# Nanobody designs against an Imm45 family immunity protein

Target, an Imm45 family immunity protein from *Aliarcobacter butzleri*: MIDAKNWIEIKDYDKNEIYRGSYFLFNTKYPFEDRVIMMLCQNKIDEEYPFFLITITGNKAGIFPYCVLPKDCLNKDSISVNTNWLINNWNKWVNEETALTSLYIKSNLDISEIDIILTE

Starting nanobody, numbered sequentially: QVQLVESGGGLVQAGGSLRLSCAASRRPFNAYSIAWFRQAPGKEREFVAKIGNIFIPPTYGDSVKGRFTISRDKGKNTVYLQMDSLKPEDTAVYYCAAIQLDNYSTSPSAAEYWGQGTQVTVSS

Folding the sequences together gives this model.
Amino acid sequence: MIDAKNWIEIKDYDKNEIYRGSYFLFNTKYPFEDRVIMMLCQNKIDEEYPFFLITITGNKAGIFPYCVLPKDCLNKDSISVNTNWLINNWNKWVNEETALTSLYIKSNLDISEIDIILTE
Amino acid sequence: QVQLVESGGGLVQAGGSLRLSCAASRRPFNAYSIAWFRQAPGKEREFVAKIGNIFIPPTYGDSVKGRFTISRDKGKNTVYLQMDSLKPEDTAVYYCAAIQLDNYSTSPSAAEYWGQGTQVTVSS
């Protein structure tokens, strides 16, 4: 069991919309580390692929977008990824070996969640 | 555990064209660039071209720049090498290879996986 505060198994995520700035935690394999966090980013350059994921942990952090998501991912009423589409298509578009019971989502990172000592 | 299979080699007259294909297993482009190398008899493997994901422009060896074009088919995990204005000096076995996306080396030692090779012969 992953002890991740504020991380929710994707099947327990109860919203239809996943917005840019959301994070995914899942198991990978070589050449990535055993587990990675990726961030959902909006792609404004290519209308056929409105979102991409970028790795933010490990030795591949920030290097290049890991994958793109096609227009089919979009909700009709917002600029967001449809949750059910993503669950059904994760293994096709993102990682073919992910067990969905090991795929976690966090909506976004708030600065208040980071223990930063700037003035204290 | 990327498997690579080349095809499209053959005999062609100088000045002609040929298109090579490299079929890759699964989704190698999330982690790997696909490169072409070639080896003429008695020579070392030479870098020809490399293509990464859609955000990275292709790179070419100096001897083929302007004549060869590398491209990829997103839906089929296939990389193509279009070879135009072929010269007898292009005669070689052509190999496709997988190199990690963040490895910018054009050395054969950067490749983690290799295909079996396909023969290209350019007659004068």

All structures and binding effects described here were computed, not measured.

## Arg26Leu/Arg27Ser

These CDR1 swaps made the nanobody more likely to bind, by the model, and gave the new running best. Arg26 had formed salt bridges with target Glu96 and Glu97, whereas Leu26 only grazed Glu96. Arg27's hydrogen bond to the target's Lys92 backbone gave way to one from Ser27 to Glu97. Nearby, binder Phe29 gained a backbone hydrogen bond to target Glu96, suggesting that shorter side chains let the loop settle better.

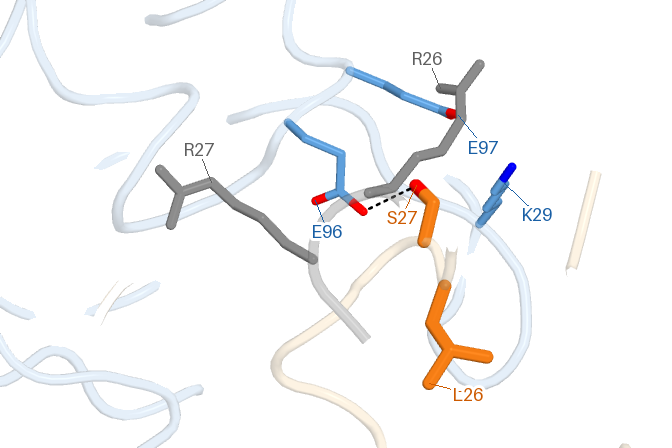
Arg26Leu/Arg27Ser near target Glu96 and Glu97, with the old binder overlaid on the new pose (old side chains gray, new orange, target blue). In every panel, a dashed line is a polar contact in that particular model; some don't hold up in repeat predictions, and the text doesn't count them.

## Ser27Thr/Phe55Arg/Tyr104His

With a swap in each CDR, predicted binding became less likely. Thr27 still touched the target's glutamates and His104 brushed target Phe64, but Arg55 lost the phenylalanine's packing against target Phe52, Pro65 and Val68. That nonpolar patch probably suited a charged residue poorly.

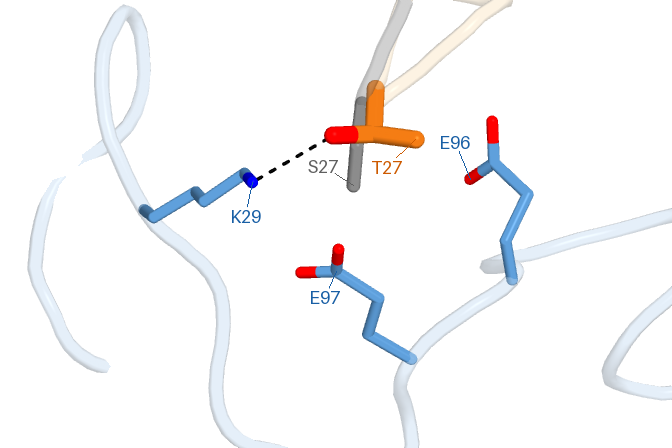
Ser27Thr beside target Lys29, Glu96 and Glu97.

## Phe29Ile/Ile54Pro/Gln100Leu

The model rated this design, also altered in every CDR, more likely to bind, and it became the running best. Ile29 left target Lys92 and Trp93 but kept the backbone bond to Glu96, while Pro54 preserved contact with target Tyr49 and Val68. Leu100 gave up hydrogen bonds to target Tyr30 and Lys60 but stayed against Pro31, whose ring may prefer a nonpolar neighbor. No single swap could be credited.

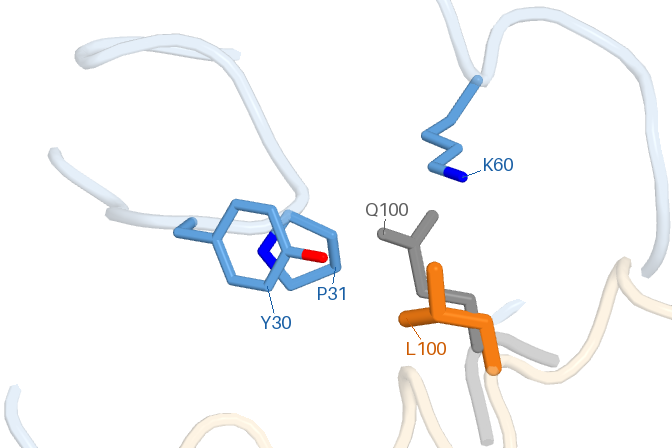
Gln100Leu beside target Tyr30, Pro31 and Lys60.

## Ala31Ile/Asp102Trp

Modelled binding was far less likely after these CDR1 and CDR3 swaps, and the nanobody could not be placed reliably. Ala31 had fitted against target Pro31 and Phe32, and Asp102 had formed a salt bridge with target Lys60. Crowding or the lost charge could have been responsible.

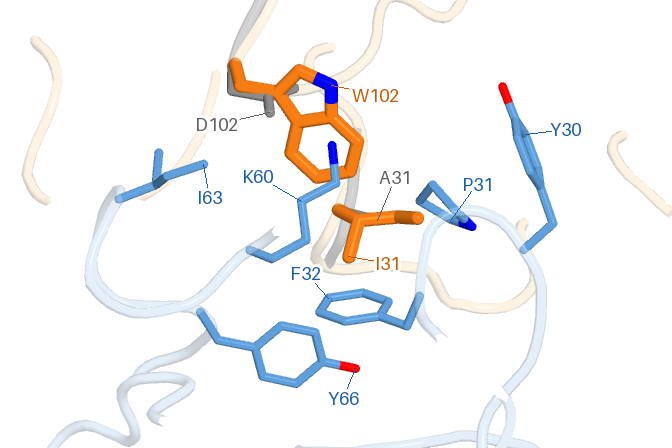
Ala31Ile/Asp102Trp overlaid on the earlier pose, near target Pro31, Phe32 and Lys60.

## Ser27Phe/Asp102Arg

This pair left the design far less likely to bind, by the model, with its position uncertain. Phenylalanine could not supply the hydrogen bond that Ser27 made to target Glu96 in the running best, and Arg102 would presumably repel target Lys60.

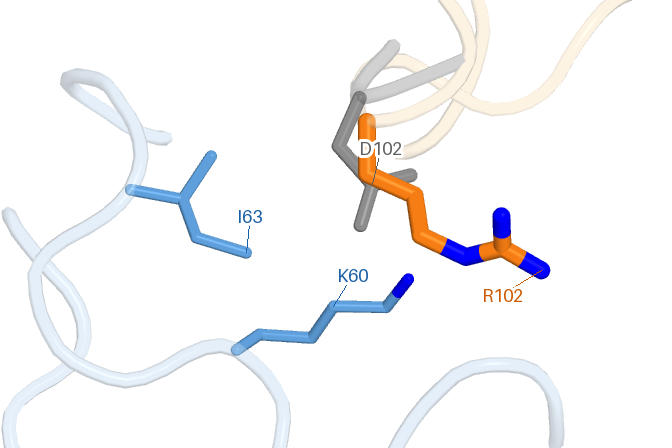
Asp102Arg overlaid on the earlier pose, near target Lys60 and Ile63.

## Ser27Arg/Pro28Leu/Ile56Thr

The computed likelihood of binding fell sharply. In CDR1, Arg27 bonded to the target's Tyr30 backbone instead of Glu96, and Leu28 lost proline's packing against target Lys29, Pro31 and Phe32. Binder Ile29 also let go of target Glu96, suggesting a displaced loop. In CDR2, Thr56 lost isoleucine's contact with target Phe64.

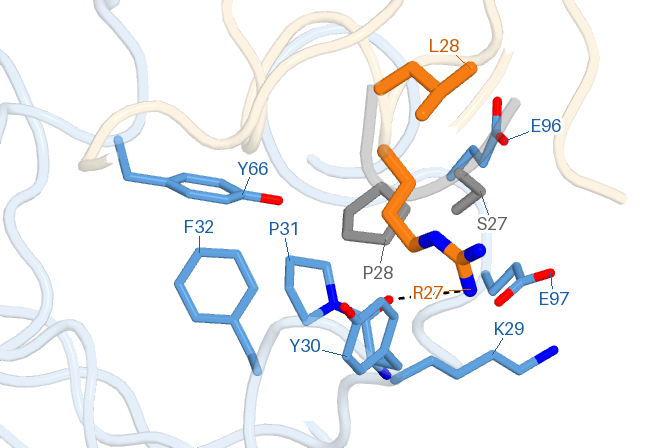
Ser27Arg/Pro28Leu near target Tyr30, Pro31, Phe32 and Glu96.

## Tyr104Ser

This CDR3 swap left the design about as likely to bind, by the model, and was not kept. Tyrosine had rested against target Phe64 and serine found no lasting partner, so that contact seemed dispensable.

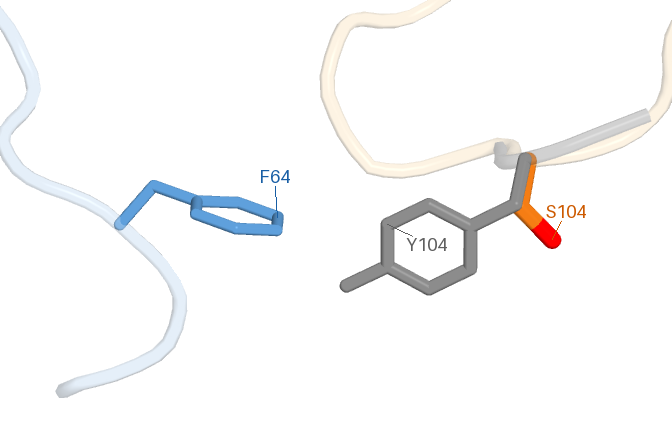
Tyr104Ser beside target Phe64.

## Leu26Tyr/Phe55Tyr/Glu112Val

Together, these swaps made predicted binding less likely. Tyr26 lay more fully against target Glu96, and Tyr55 added hydrogen bonds to target Asn43 and the Tyr49 backbone. However, Val112 in CDR3 lost glutamate's hydrogen bond and packing with target Tyr30, and binder Ser27 now bonded to target Glu96 through its backbone instead of its side chain. The losses may have outweighed the gains.

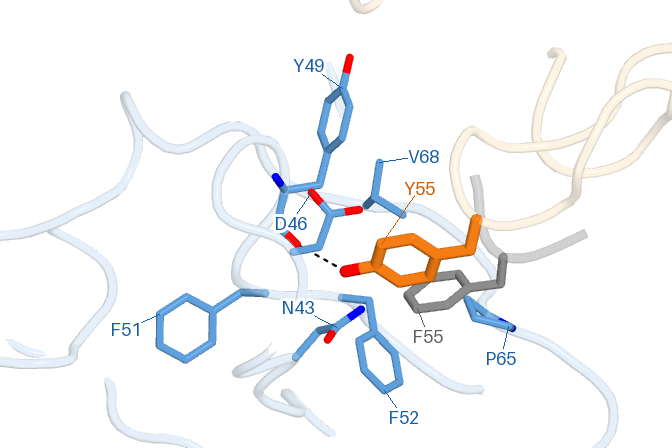
Phe55Tyr among target Asn43, Tyr49 and Phe52.

## Leu26Lys/Leu100Ile

The model judged this design far less likely to bind and found no dependable arrangement. Leu26 had only skimmed target Glu96, while Leu100 had leaned on target Pro31. Isoleucine branches nearer the backbone and may have fitted poorly, but the contacts did not explain so large a drop.

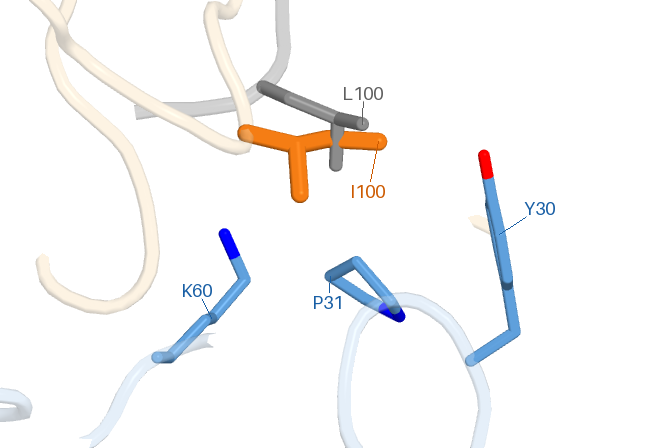
Leu100Ile near target Tyr30, Pro31 and Lys60.

## Ser27Tyr/Tyr104Val/Glu112Phe

Binding became far less likely in the model, which gave no trustworthy complex. Bulky rings replaced Ser27 and Glu112, the hydrogen-bonding partners of target Glu96 and Tyr30. Those changes probably mattered more than removing the binder's Tyr104 ring.

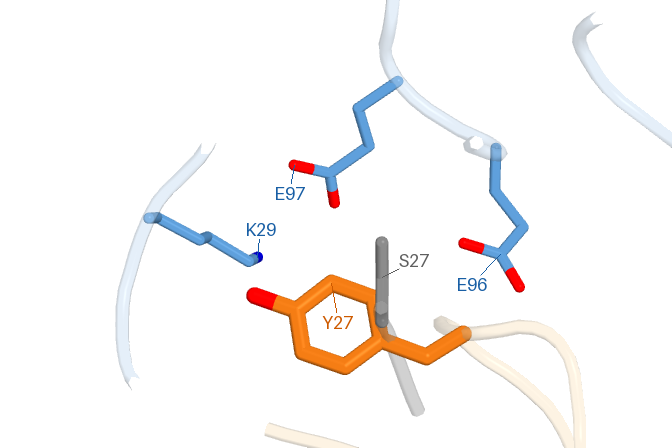
Ser27Tyr overlaid on the earlier pose, near target Lys29, Glu96 and Glu97.

## Asn30Val

The predicted likelihood of binding was essentially unchanged by this CDR1 swap, so the running best stood. Valine kept the packing against target Tyr66 and Cys67 but lost hydrogen bonds to the Trp93 and Val94 backbone. New contacts from binder Leu101 and Asp102 to target Tyr66 may have compensated.

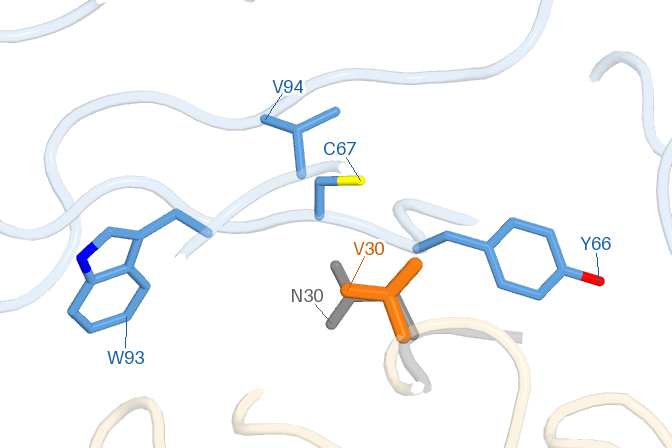
Asn30Val among target Tyr66, Cys67, Trp93 and Val94.

## Ser27Gly/Leu100Val

Trimming these side chains made the design far less likely to bind, by the model. Val100 still touched target Pro31, but Gly27 held target Glu96 only through its backbone, and binder Ile29 lost that glutamate altogether. Glycine's flexibility may have loosened CDR1.

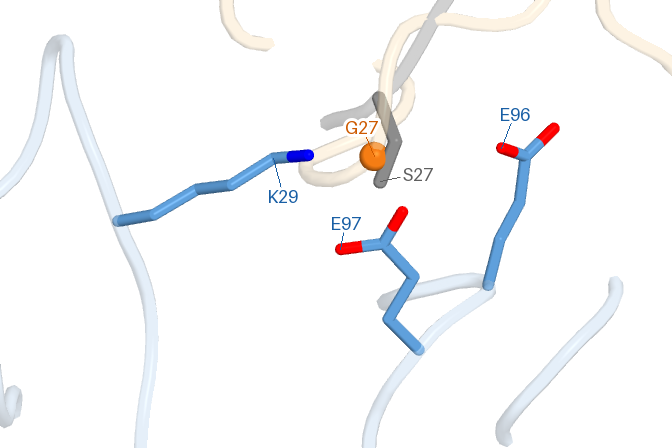
Ser27Gly near target Lys29, Glu96 and Glu97.

## Phe55Tyr

Alone, this CDR2 swap made predicted binding more likely and was carried into the running best. The ring kept its contacts with target Asn43, Phe52, Pro65 and Val68 and reached Asp46 and Tyr49. Its added hydroxyl allowed hydrogen bonds to target Asn43 and the Tyr49 backbone, apparently matching the polar rim of a nonpolar patch. The earlier setback with this swap therefore probably came from Leu26Tyr, Glu112Val or both.

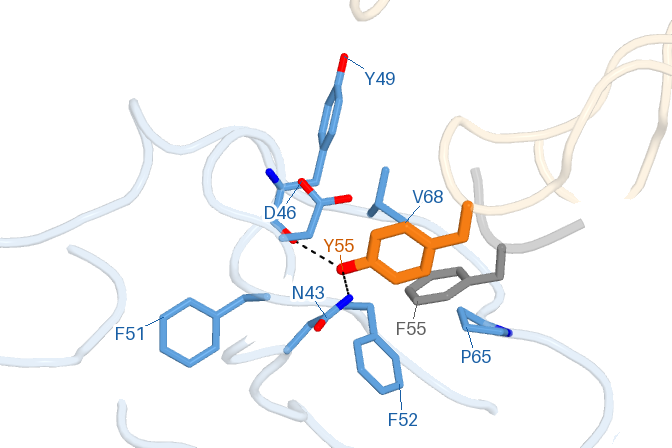
Phe55Tyr among target Asn43, Asp46, Tyr49 and Phe52.

## Tyr104Val

By the model, this design was about as likely to bind as the running best, which stayed in place. Valine, like serine before it, lost contact with target Phe64 at little apparent cost.

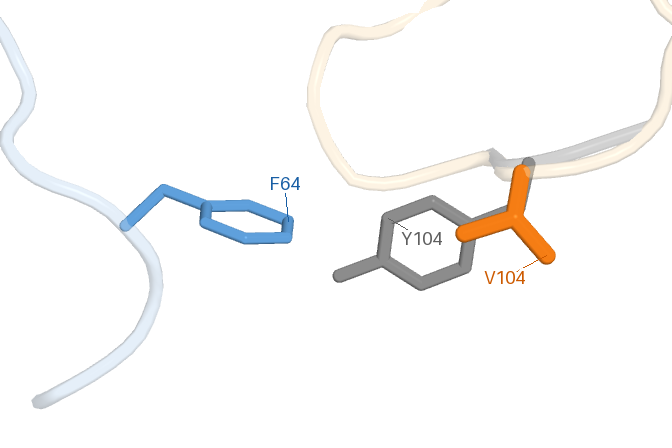
Tyr104Val beside target Phe64.

## Ser27Asp/Pro28Arg/Pro54Tyr

Computed binding was far less likely with this trio. Although Arg28 gained a salt bridge to target Glu97, Asp27 brought negative charge close to both Glu96 and Glu97, plausibly repelling them. Binder Ile29 lost its hold on target Glu96, and Tyr54 retained target Val68 but not Tyr49.

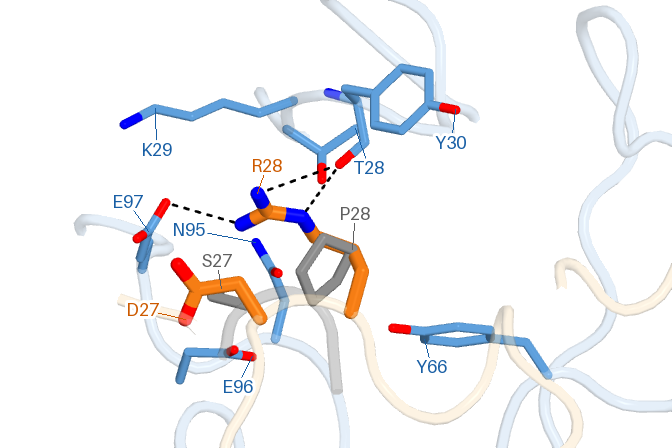
Ser27Asp/Pro28Arg near target Tyr30, Glu96 and Glu97.

## Ser27Asp/Leu101Phe

These swaps greatly lowered the modelled likelihood of binding and left the complex unresolved. Aspartate again replaced serine beside the target's glutamates, while phenylalanine may have been too large where CDR3's Leu101 had met target Phe64.

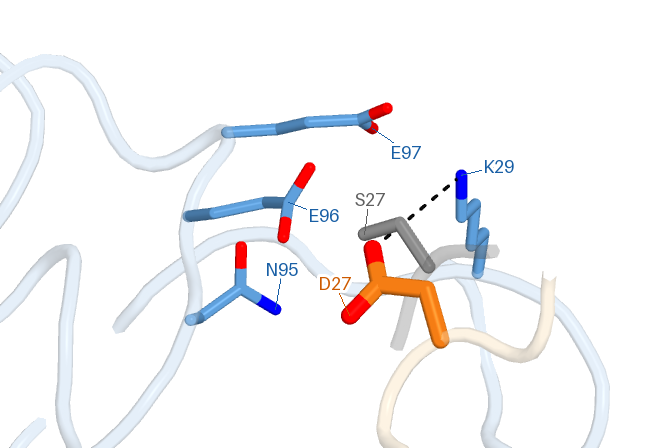
Ser27Asp overlaid on the earlier pose, near target Glu96 and Glu97.

## Asn53Leu/Asp102Tyr

The model found this design far less likely to bind and could not settle its orientation. Leucine could not reproduce the hydrogen bond from CDR2's Asn53 to the target's Pro65 backbone, nor tyrosine the salt bridge to target Lys60. Either loss might have mattered.

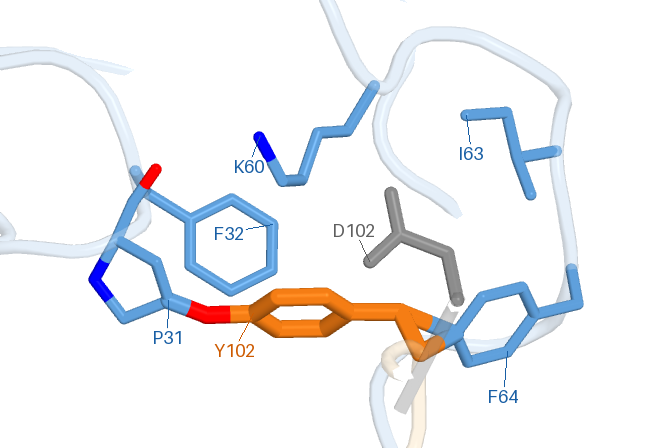
Asp102Tyr near target Lys60, Ile63 and Phe64.

## Asn30Ile/Leu100Met

Predicted binding became far less likely, and no convincing placement emerged. Ile30 could not make asparagine's bonds to the target backbone, but valine had been tolerated without them. Isoleucine's extra bulk, or methionine's fit against target Pro31, was a likelier cause.

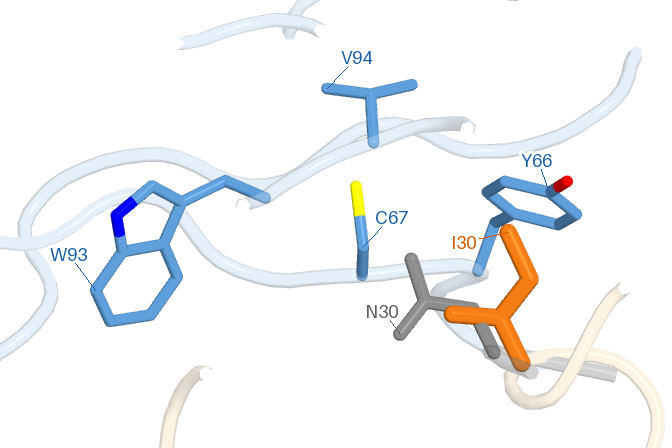
Asn30Ile near target Tyr66, Cys67, Trp93 and Val94.

## Arg26Leu/Arg27Ser/Phe29Ile/Ile54Pro/Phe55Tyr/Gln100Leu

The overall best design carried these swaps. By the model, it was far more likely to bind than the starting nanobody, and its interface was predicted with confidence.

Final sequence: QVQLVESGGGLVQAGGSLRLSCAASLSPINAYSIAWFRQAPGKEREFVAKIGNPYIPPTYGDSVKGRFTISRDKGKNTVYLQMDSLKPEDTAVYYCAAILLDNYSTSPSAAEYWGQGTQVTVSS

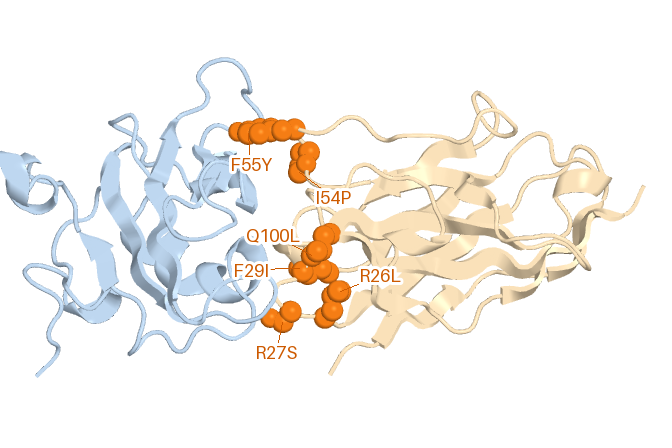
The final complex, with the target pale blue, the binder pale orange and changed side chains as orange spheres.

## What this target wants from a binder

In CDR1, the predictions favored a small, neutral hydrogen bond donor, Ser27, beside target Glu96 and Glu97, supported by the binder's Ile29 backbone. Compact Pro28 and Ala31 covered target Pro31 and Phe32.

In CDR2, they favored Tyr55, an aromatic ring with a polar tip and the only gain isolated by a single swap. Beside it, Asn53 bonded to the target backbone and Pro54 supplied nonpolar packing.

In CDR3, they favored nonpolar Leu100 and Leu101 against target Pro31 and Phe64, and acidic Asp102 and Glu112 facing target Lys60 and Tyr30.

Binder position 104 tolerated serine or valine, and position 30 tolerated valine. The predictions disfavored designs with bulk, charge, glycine or even threonine at binder position 27, arginine at 55, or replacements for Pro28, Leu100, Asp102 or Glu112. Those swaps always came with others, so their individual costs remained uncertain.